The target is a putative bacilliredoxin of the YphP/YqiW family from Chitinophaga.

Target sequence: MPYSPLLIKPFRDELMDVGVKELLTPEEVDKIMAQDGTTLVVINSVCGCAAGMARPAIRMVMENAGVKKPDRVVSVFAGQDLEATARFRNYIADIPPSSPSIAMFKDRELIYFLPKHRIEGRDAHALAEELTGVFEEFLAV

Starting nanobody, numbered sequentially rather than by an antibody scheme: QLQLVESGGGLVQAGGSMRLSCAASRNVIYLIVGWHRQAPGKQRELVAKIEGRRTDYADSVKGRFTISRDNTKNTVYLQMNSLKVEDTAVYYCAARIYGLEDPYWGQGTQVTVSS

Co-folded model of the target and the binder:
Amino acid sequence: MPYSPLLIKPFRDELMDVGVKELLTPEEVDKIMAQDGTTLVVINSVCGCAAGMARPAIRMVMENAGVKKPDRVVSVFAGQDLEATARFRNYIADIPPSSPSIAMFKDRELIYFLPKHRIEGRDAHALAEELTGVFEEFLAV
Amino acid sequence: QLQLVESGGGLVQAGGSMRLSCAASRNVIYLIVGWHRQAPGKQRELVAKIEGRRTDYADSVKGRFTISRDNTKNTVYLQMNSLKVEDTAVYYCAARIYGLEDPYWGQGTQVTVSS
């Protein structure tokens, strides 16, 4: 069941404040997923590892001017924006659902996926370093 | 859905050479690809792996086998030289997306080295 909008607004704002575009509908998901270039998709969640690890790591990466970033950084909110999240998961139907999670696409092809179990229990700085390395590896064409 | 198709196996005499191919349904440049083998009665073992620019080999094949890829054909190769009867096995291509631990497997191709 979705939580009240007022209770989860801070979790949305945490990503939007650092430039992540929130995808609220299946149509918005399809529009983003049809684009070439590079797209990072953050599967947001109310859970503690999203709050303690995933969102802080995204902030660190997005706030670091020295890090090259994907052409688009977007999110879907698991457990809240049910239809948008389900639509995104159809693009990665062969991967078991988990939230939070982080996916990266290049030219509409999935090239990196970080499931919940690789996010939980990690220092947010370590996660930000992994994302930075992924960006350096895959954004240089 | 990532799909992998192996080819190139068959019968070869000891001392000979053979090249295996693994065609992928996604760009192999973004995948971690390994060749594994399973001999009768043995456990499946990693033979060679390619990850970005890095390659790694099992000690038993180092110097004889070379893993490579052709990004334009979305194909990874295992060049096997100086083959020994002990190299007889079913060879499997495995590939995984960065970040994920579980690989996708091909169906395998038989390599038989006769003396």

All structures and binding effects described here are computed predictions, not measurements.

## Mutant 1

Ile97→Tyr/Leu100→Tyr is predicted to bind about as strongly as the starting nanobody, which remains the working design. In CDR3, Tyr100 keeps leucine's contacts with target Ile95, Phe113 and Pro115 and adds a backbone hydrogen bond with Phe113. Binder position 97 shifts from target Ile111 and Tyr112 to Ile95 and Leu110, trading one hydrophobic patch for another.

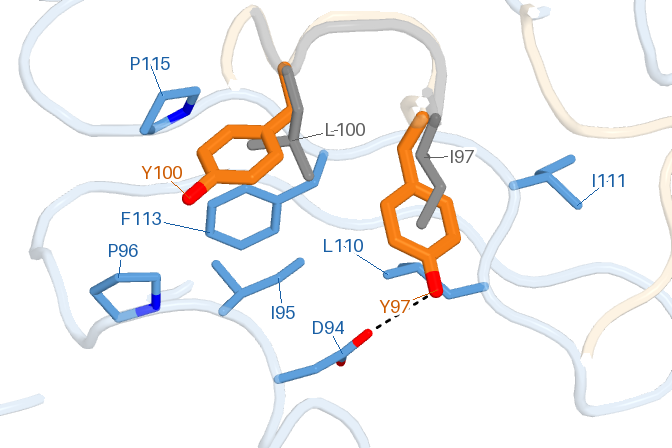
Ile97→Tyr/Leu100→Tyr near target Ile95, Leu110 and Phe113, with old side chains gray, new ones orange and target residues blue. Dashes in these pictures mark polar contacts in a single prediction; the text follows the consensus of the predictions, so the two can differ.

## Mutant 2

By the model's reckoning, Tyr98→Ile/Tyr104→Arg is a weaker binder than the working design. In CDR3, Ile98 preserves the contacts with target Phe113 and Phe138 and also reaches Tyr112. Binder Arg104, despite its complementary charge, only grazes target Asp94, to which the tyrosine was hydrogen-bonded. That loss may contribute, but binder Asn27 also loses a bond to target Glu109, and binder Ile97 leaves target Ile111.

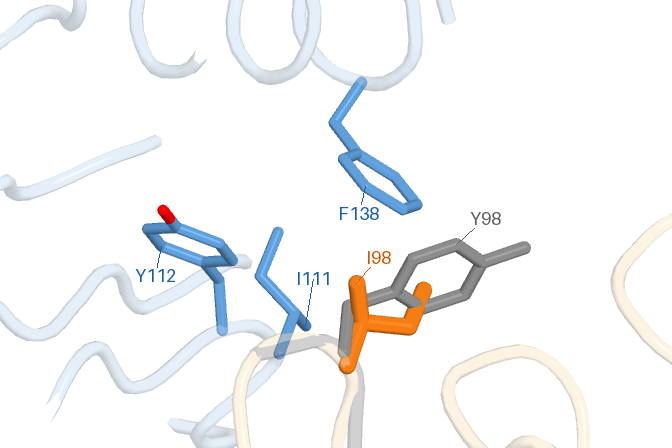
Tyr98→Ile beside target Ile111, Tyr112 and Phe138.

## Mutant 3

The Tyr30→Ile/Tyr104→Gln mutant should bind far less tightly than the working design. Beforehand, Tyr30 in CDR1 rests against target Lys106, Ile111 and Phe138, while binder Tyr104 bonds to target Asp94. The mutant cannot be placed reliably, so its contacts are unknown. Removing both rings plausibly takes support from two parts of the interface at once.

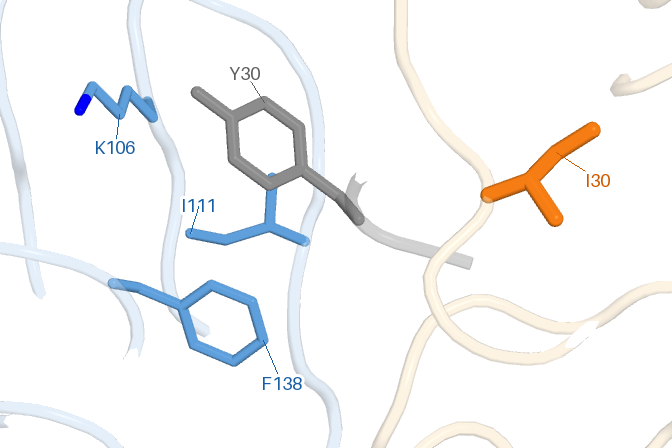
Tyr30→Ile laid onto the working design's pose, with target Lys106, Ile111 and Phe138.

## Mutant 4

With Tyr98→Arg/Glu101→Asp, predicted binding is about as strong as that of the working design, which stays unchanged. Binder Arg98 retains the contacts with target Phe113 and Phe138, touches Tyr112 and forms a salt bridge with Glu137. Where binder Glu101 only brushed target His117 and Arg118, the shorter Asp101 makes a hydrogen bond and a salt bridge, respectively. The added contacts leave the lack of improvement unexplained.

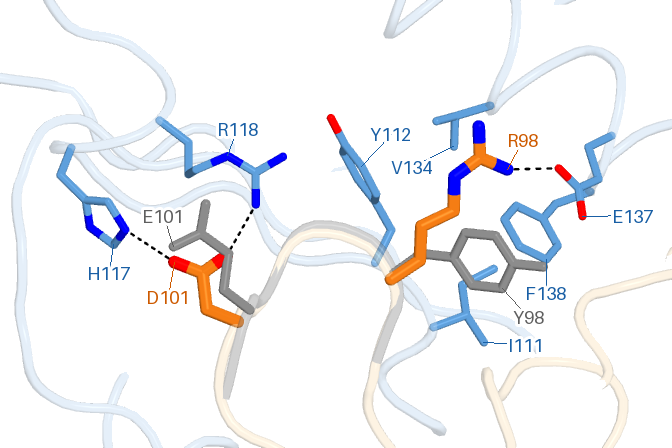
Tyr98→Arg/Glu101→Asp with target His117, Arg118, Glu137 and Phe138.

## Mutant 5

The model makes Asn27→Arg/Ile29→Arg a stronger binder than the working design, and both CDR1 changes are carried forward. Binder Asn27 was hydrogen-bonded to target Glu109; the arginine forms salt bridges with both Asp107 and Glu109 and bonds to the backbone of Lys106. Binder position 29, previously without a steady partner, now engages the side chain and backbone of target Glu137.

Long, positive side chains appear to suit these acidic residues, enough to outweigh binder Tyr104's lost packing against target Asp94. Neither arginine can be credited alone.

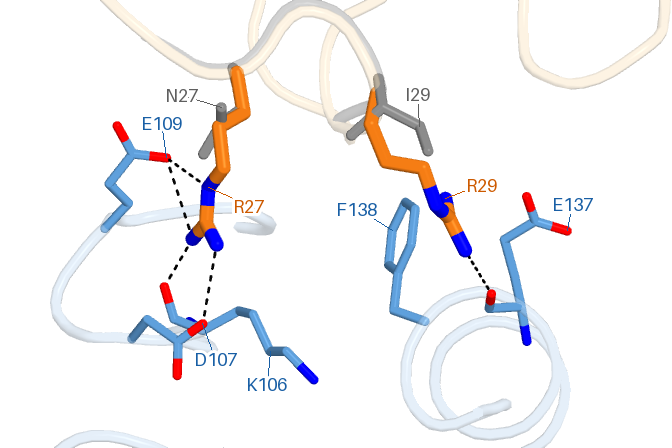
Asn27→Arg/Ile29→Arg with target Lys106, Asp107, Glu109 and Glu137.

## Mutant 6

Tyr98→Phe/Leu100→Glu should bind much less tightly than the working design. No dependable pose emerges. Binder position 98 loses only a hydroxyl, whereas position 100 puts a carboxylate where leucine lay against target Ile95, Phe113 and Pro115. A charge on that nonpolar patch is the likelier problem, although the two changes are not separated.

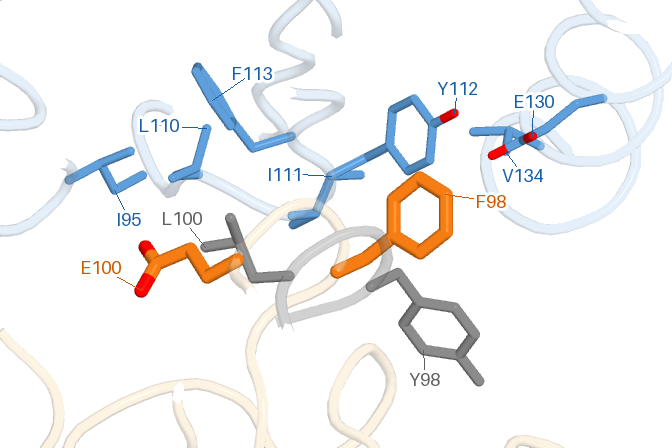
Tyr98→Phe/Leu100→Glu overlaid on the working design's pose, with target Ile95, Tyr112 and Phe113.

## Mutant 7

Leu100→Tyr/Glu101→Asp is predicted to bind more strongly than the working design and replaces it. Binder Tyr100 covers target Ile95, Phe113 and Pro115 as leucine did, and adds a backbone bond to the strand at Phe113. Binder Asp101 turns a glancing contact with target His117 into a hydrogen bond and forms a salt bridge with Arg118. Elsewhere, binder Tyr104 settles back against target Asp94, while binder Arg96 comes near the like-charged target Arg118.

Each change appeared earlier with another partner and brought no net gain, so the benefit may depend on the pairing or on the new CDR1 arginines.

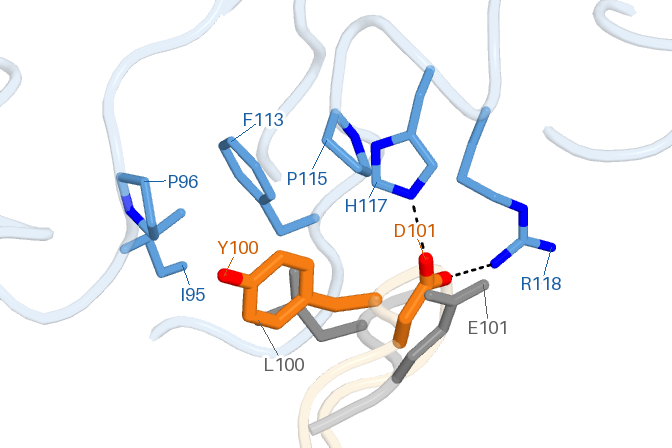
Leu100→Tyr/Glu101→Asp with target Ile95, Phe113, Pro115, His117 and Arg118.

## Mutant 8

As modelled, Ile97→Tyr/Asp102→Thr is a stronger binder than the working design, and both changes are kept. Binder Tyr97 lies against target Leu110 and Ile111 but gives up Tyr112. Neither residue at binder position 102 has a steady target contact.

The gain may therefore be indirect. Binder Arg29, whose bonds to target Glu137 had lapsed, recovers them and touches Phe138. Binder Arg96 is no longer close to target Arg118, which could ease repulsion, though binder Asp101 loses its salt bridge to that residue.

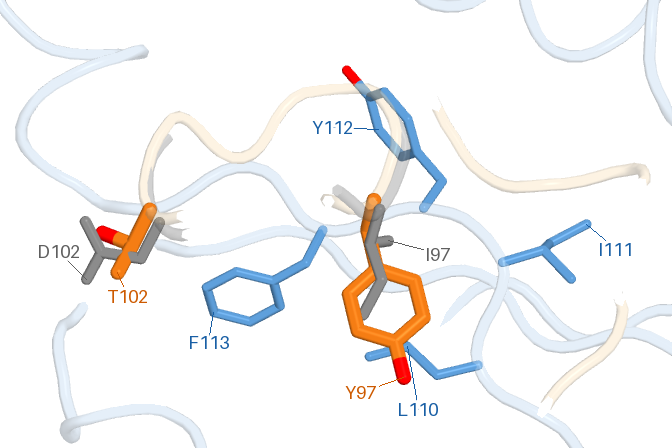
Ile97→Tyr/Asp102→Thr with target Leu110, Ile111, Tyr112 and Phe113.

## Mutant 9

The Arg26→Tyr/Gly99→Leu mutant should hold the target far less tightly than the working design. Binder Arg26 had rested against target Glu109, and the backbone of binder Gly99 had bonded to target Arg118. The new pose is too uncertain to read. Leucine may crowd the strand or disfavor a bend that glycine allows, and losing a positive charge beside the glutamate could also matter.

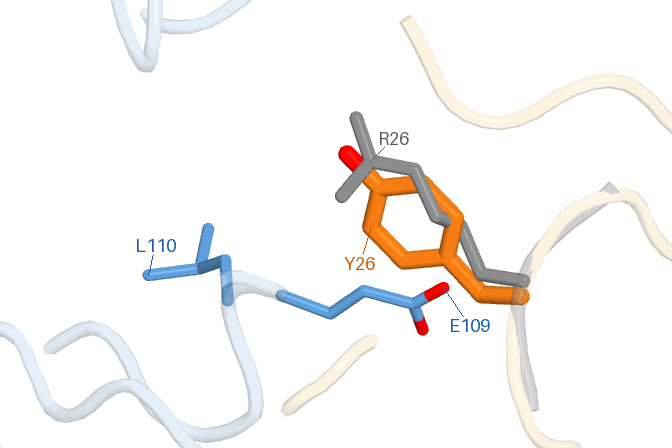
Arg26→Tyr superimposed on the working design's pose, with target Glu109 and Leu110.

## Mutant 10

Tyr30→Met/Tyr104→Asn is computed to bind far more weakly than the working design. Binder Met30 still touches target Lys106, Ile111 and Phe138 but lacks tyrosine's hydrogen bond to Lys106. The shorter Asn104 loses hold of target Asp94, and binder Arg29 moves from target Glu137 and Phe138 to Val141. Hydrophobic contact at position 30 seems insufficient when these polar links go.

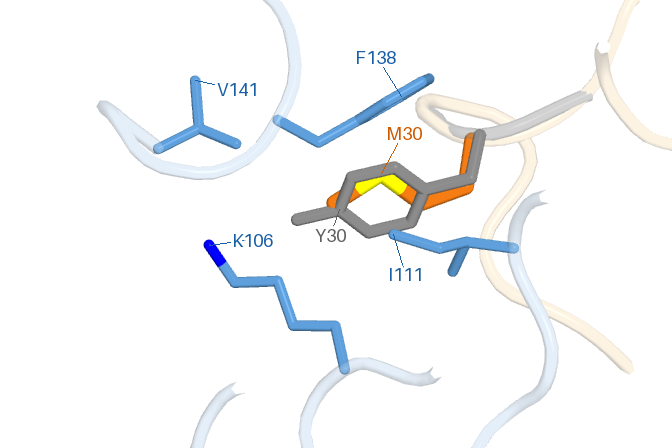
Tyr30→Met among target Lys106, Ile111, Phe138 and Val141.

## Mutant 11

By the model's reckoning, Tyr30→Trp/Gly99→Trp is a much weaker binder than the working design. It has no trustworthy placement on the target. Tryptophan removes the hydroxyl available to target Lys106 and adds great bulk where binder Gly99 bonded to target Arg118. Together with mutant 9, this suggests little room at position 99, though neither mutant changes glycine alone.

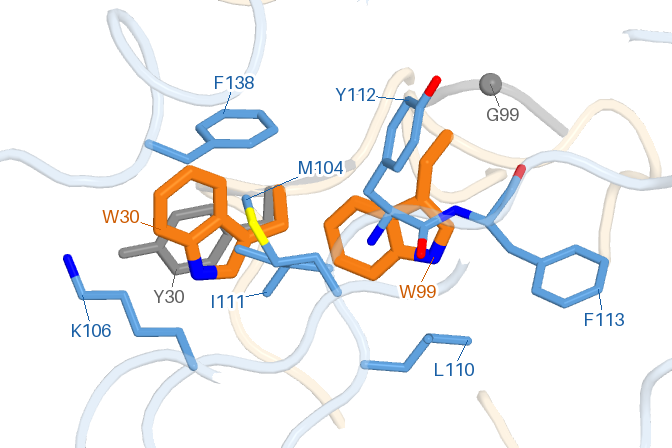
Tyr30→Trp/Gly99→Trp laid onto the working design's pose, with target Lys106, Ile111, Tyr112, Phe113 and Phe138.

## Mutant 12

Arg27→Asn/Asp101→Glu, which restores two starting residues, should bind far less tightly than the working design. Binder Glu101 keeps the hydrogen bond to target His117. Binder Asn27, however, hardly reaches target Glu109 and loses the links to Lys106 and Asp107, while binder Arg29 releases target Glu137 and Phe138. The visible losses lie in CDR1, suggesting that its two arginines support each other.

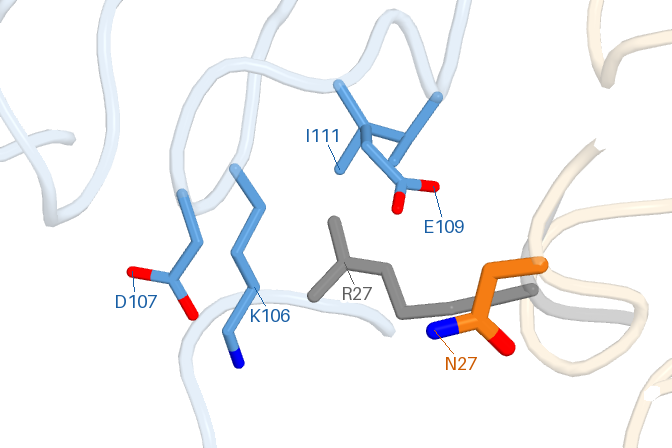
Arg27→Asn with target Lys106, Asp107 and Glu109.

## Mutant 13

For Tyr30→Asn/Tyr98→Phe, predicted binding is much weaker than for the working design. Binder Asn30 stays on target Ile111 and Phe138 but loses Lys106. Binder Phe98 keeps target Phe113 and Phe138 but loses Tyr112. The effects spread: binder Arg27 drops its bonds to target Lys106 and Asp107, and binder Arg29 its bond to the backbone of target Glu137. A small residue at position 30 may leave CDR1 poorly braced, although a role for the hydroxyl at 98 cannot be excluded.

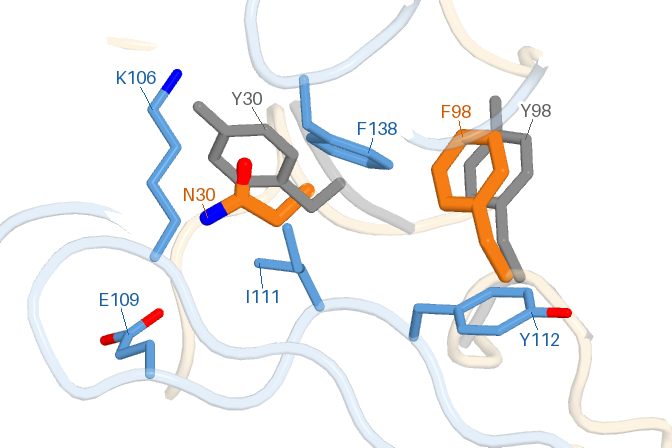
Tyr30→Asn/Tyr98→Phe with target Lys106, Ile111, Tyr112 and Phe138.

## Mutant 14

The model finds Arg27→Asn/Tyr97→Ile a weaker binder than the working design. Binder Asn27 hydrogen-bonds to target Glu109 but cannot replace arginine's two salt bridges, and binder Arg29 again leaves target Glu137 and Phe138. Binder Ile97 regains target Tyr112, and binder Arg26 pairs with target Asp94. These compensations may explain why the drop is smaller than in mutant 12.

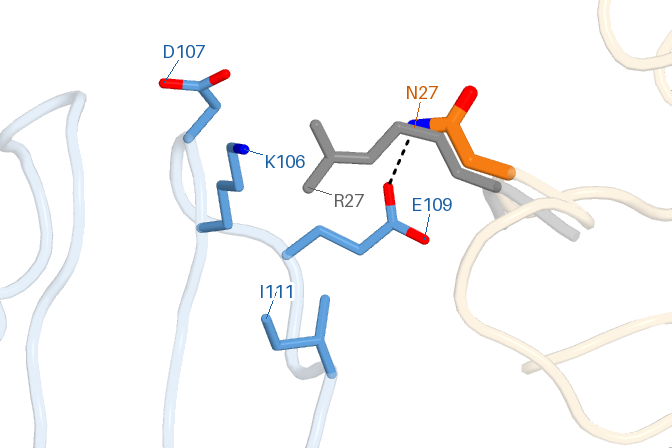
Arg27→Asn beside target Lys106, Asp107, Glu109 and Ile111.

## Mutant 15

The Tyr30→Trp/Tyr98→Arg mutant should bind less tightly than the working design. Binder Trp30 keeps tyrosine's packing and extends to target Val141, but loses the hydrogen bond to Lys106. Binder Arg98 retains the old contacts and adds a salt bridge to target Glu137, while binder Arg29 loses that glutamate and target Phe138. The two arginines may be competing for one partner.

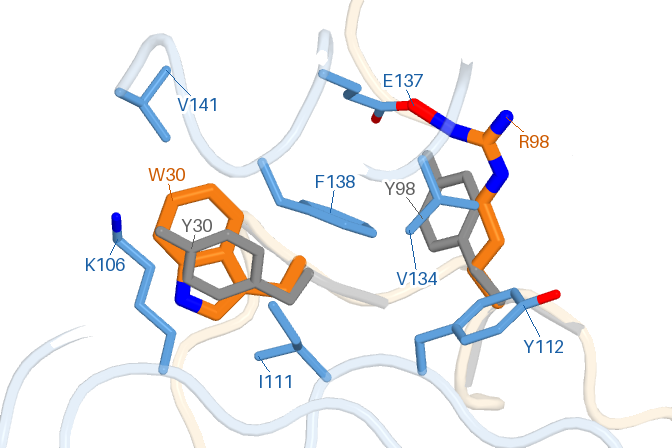
Tyr30→Trp/Tyr98→Arg with target Lys106, Glu137, Phe138 and Val141.

## The resulting design

The best design is mutant 8, predicted to bind far more strongly than the starting nanobody. It carries Asn27→Arg/Ile29→Arg/Ile97→Tyr/Leu100→Tyr/Glu101→Asp/Asp102→Thr.

Final sequence: QLQLVESGGGLVQAGGSMRLSCAASRRVRYLIVGWHRQAPGKQRELVAKIEGRRTDYADSVKGRFTISRDNTKNTVYLQMNSLKVEDTAVYYCAARYYGYDTPYWGQGTQVTVSS

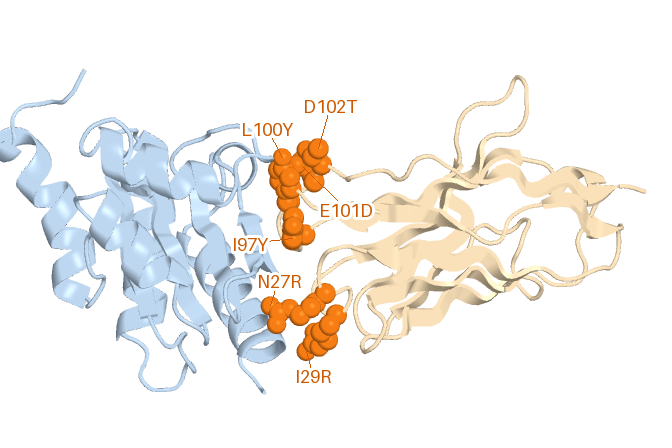
The final complex, with the target pale blue, the binder pale orange and side chains that differ from the start as orange spheres.

## What the target wants

In CDR1, the predictions favor arginines at 27 and 29, facing target Asp107, Glu109 and Glu137. They also favor binder Tyr30, whose ring covers target Ile111 and Phe138 while the residue hydrogen-bonds to Lys106.

In CDR3, they favor tyrosines at 97, 98 and 100 over the hydrophobic surface around the target strand from Leu110 to Phe113, with the latter two bonding to its backbone. Arginine at 98 keeps that bond, but breaks even only in a mutant lacking Arg29. Binder Gly99, Asp101 and Tyr104 supply hydrogen bonds to target Arg118, His117 and Asp94, respectively, while any benefit from neutral Thr102 appears indirect.

The predictions argue against bulk at binder position 99, negative charge at 100, shortening Arg27 to asparagine, and replacing Tyr30 or Tyr104. Because every mutant carries two changes, these preferences for single positions remain inferences.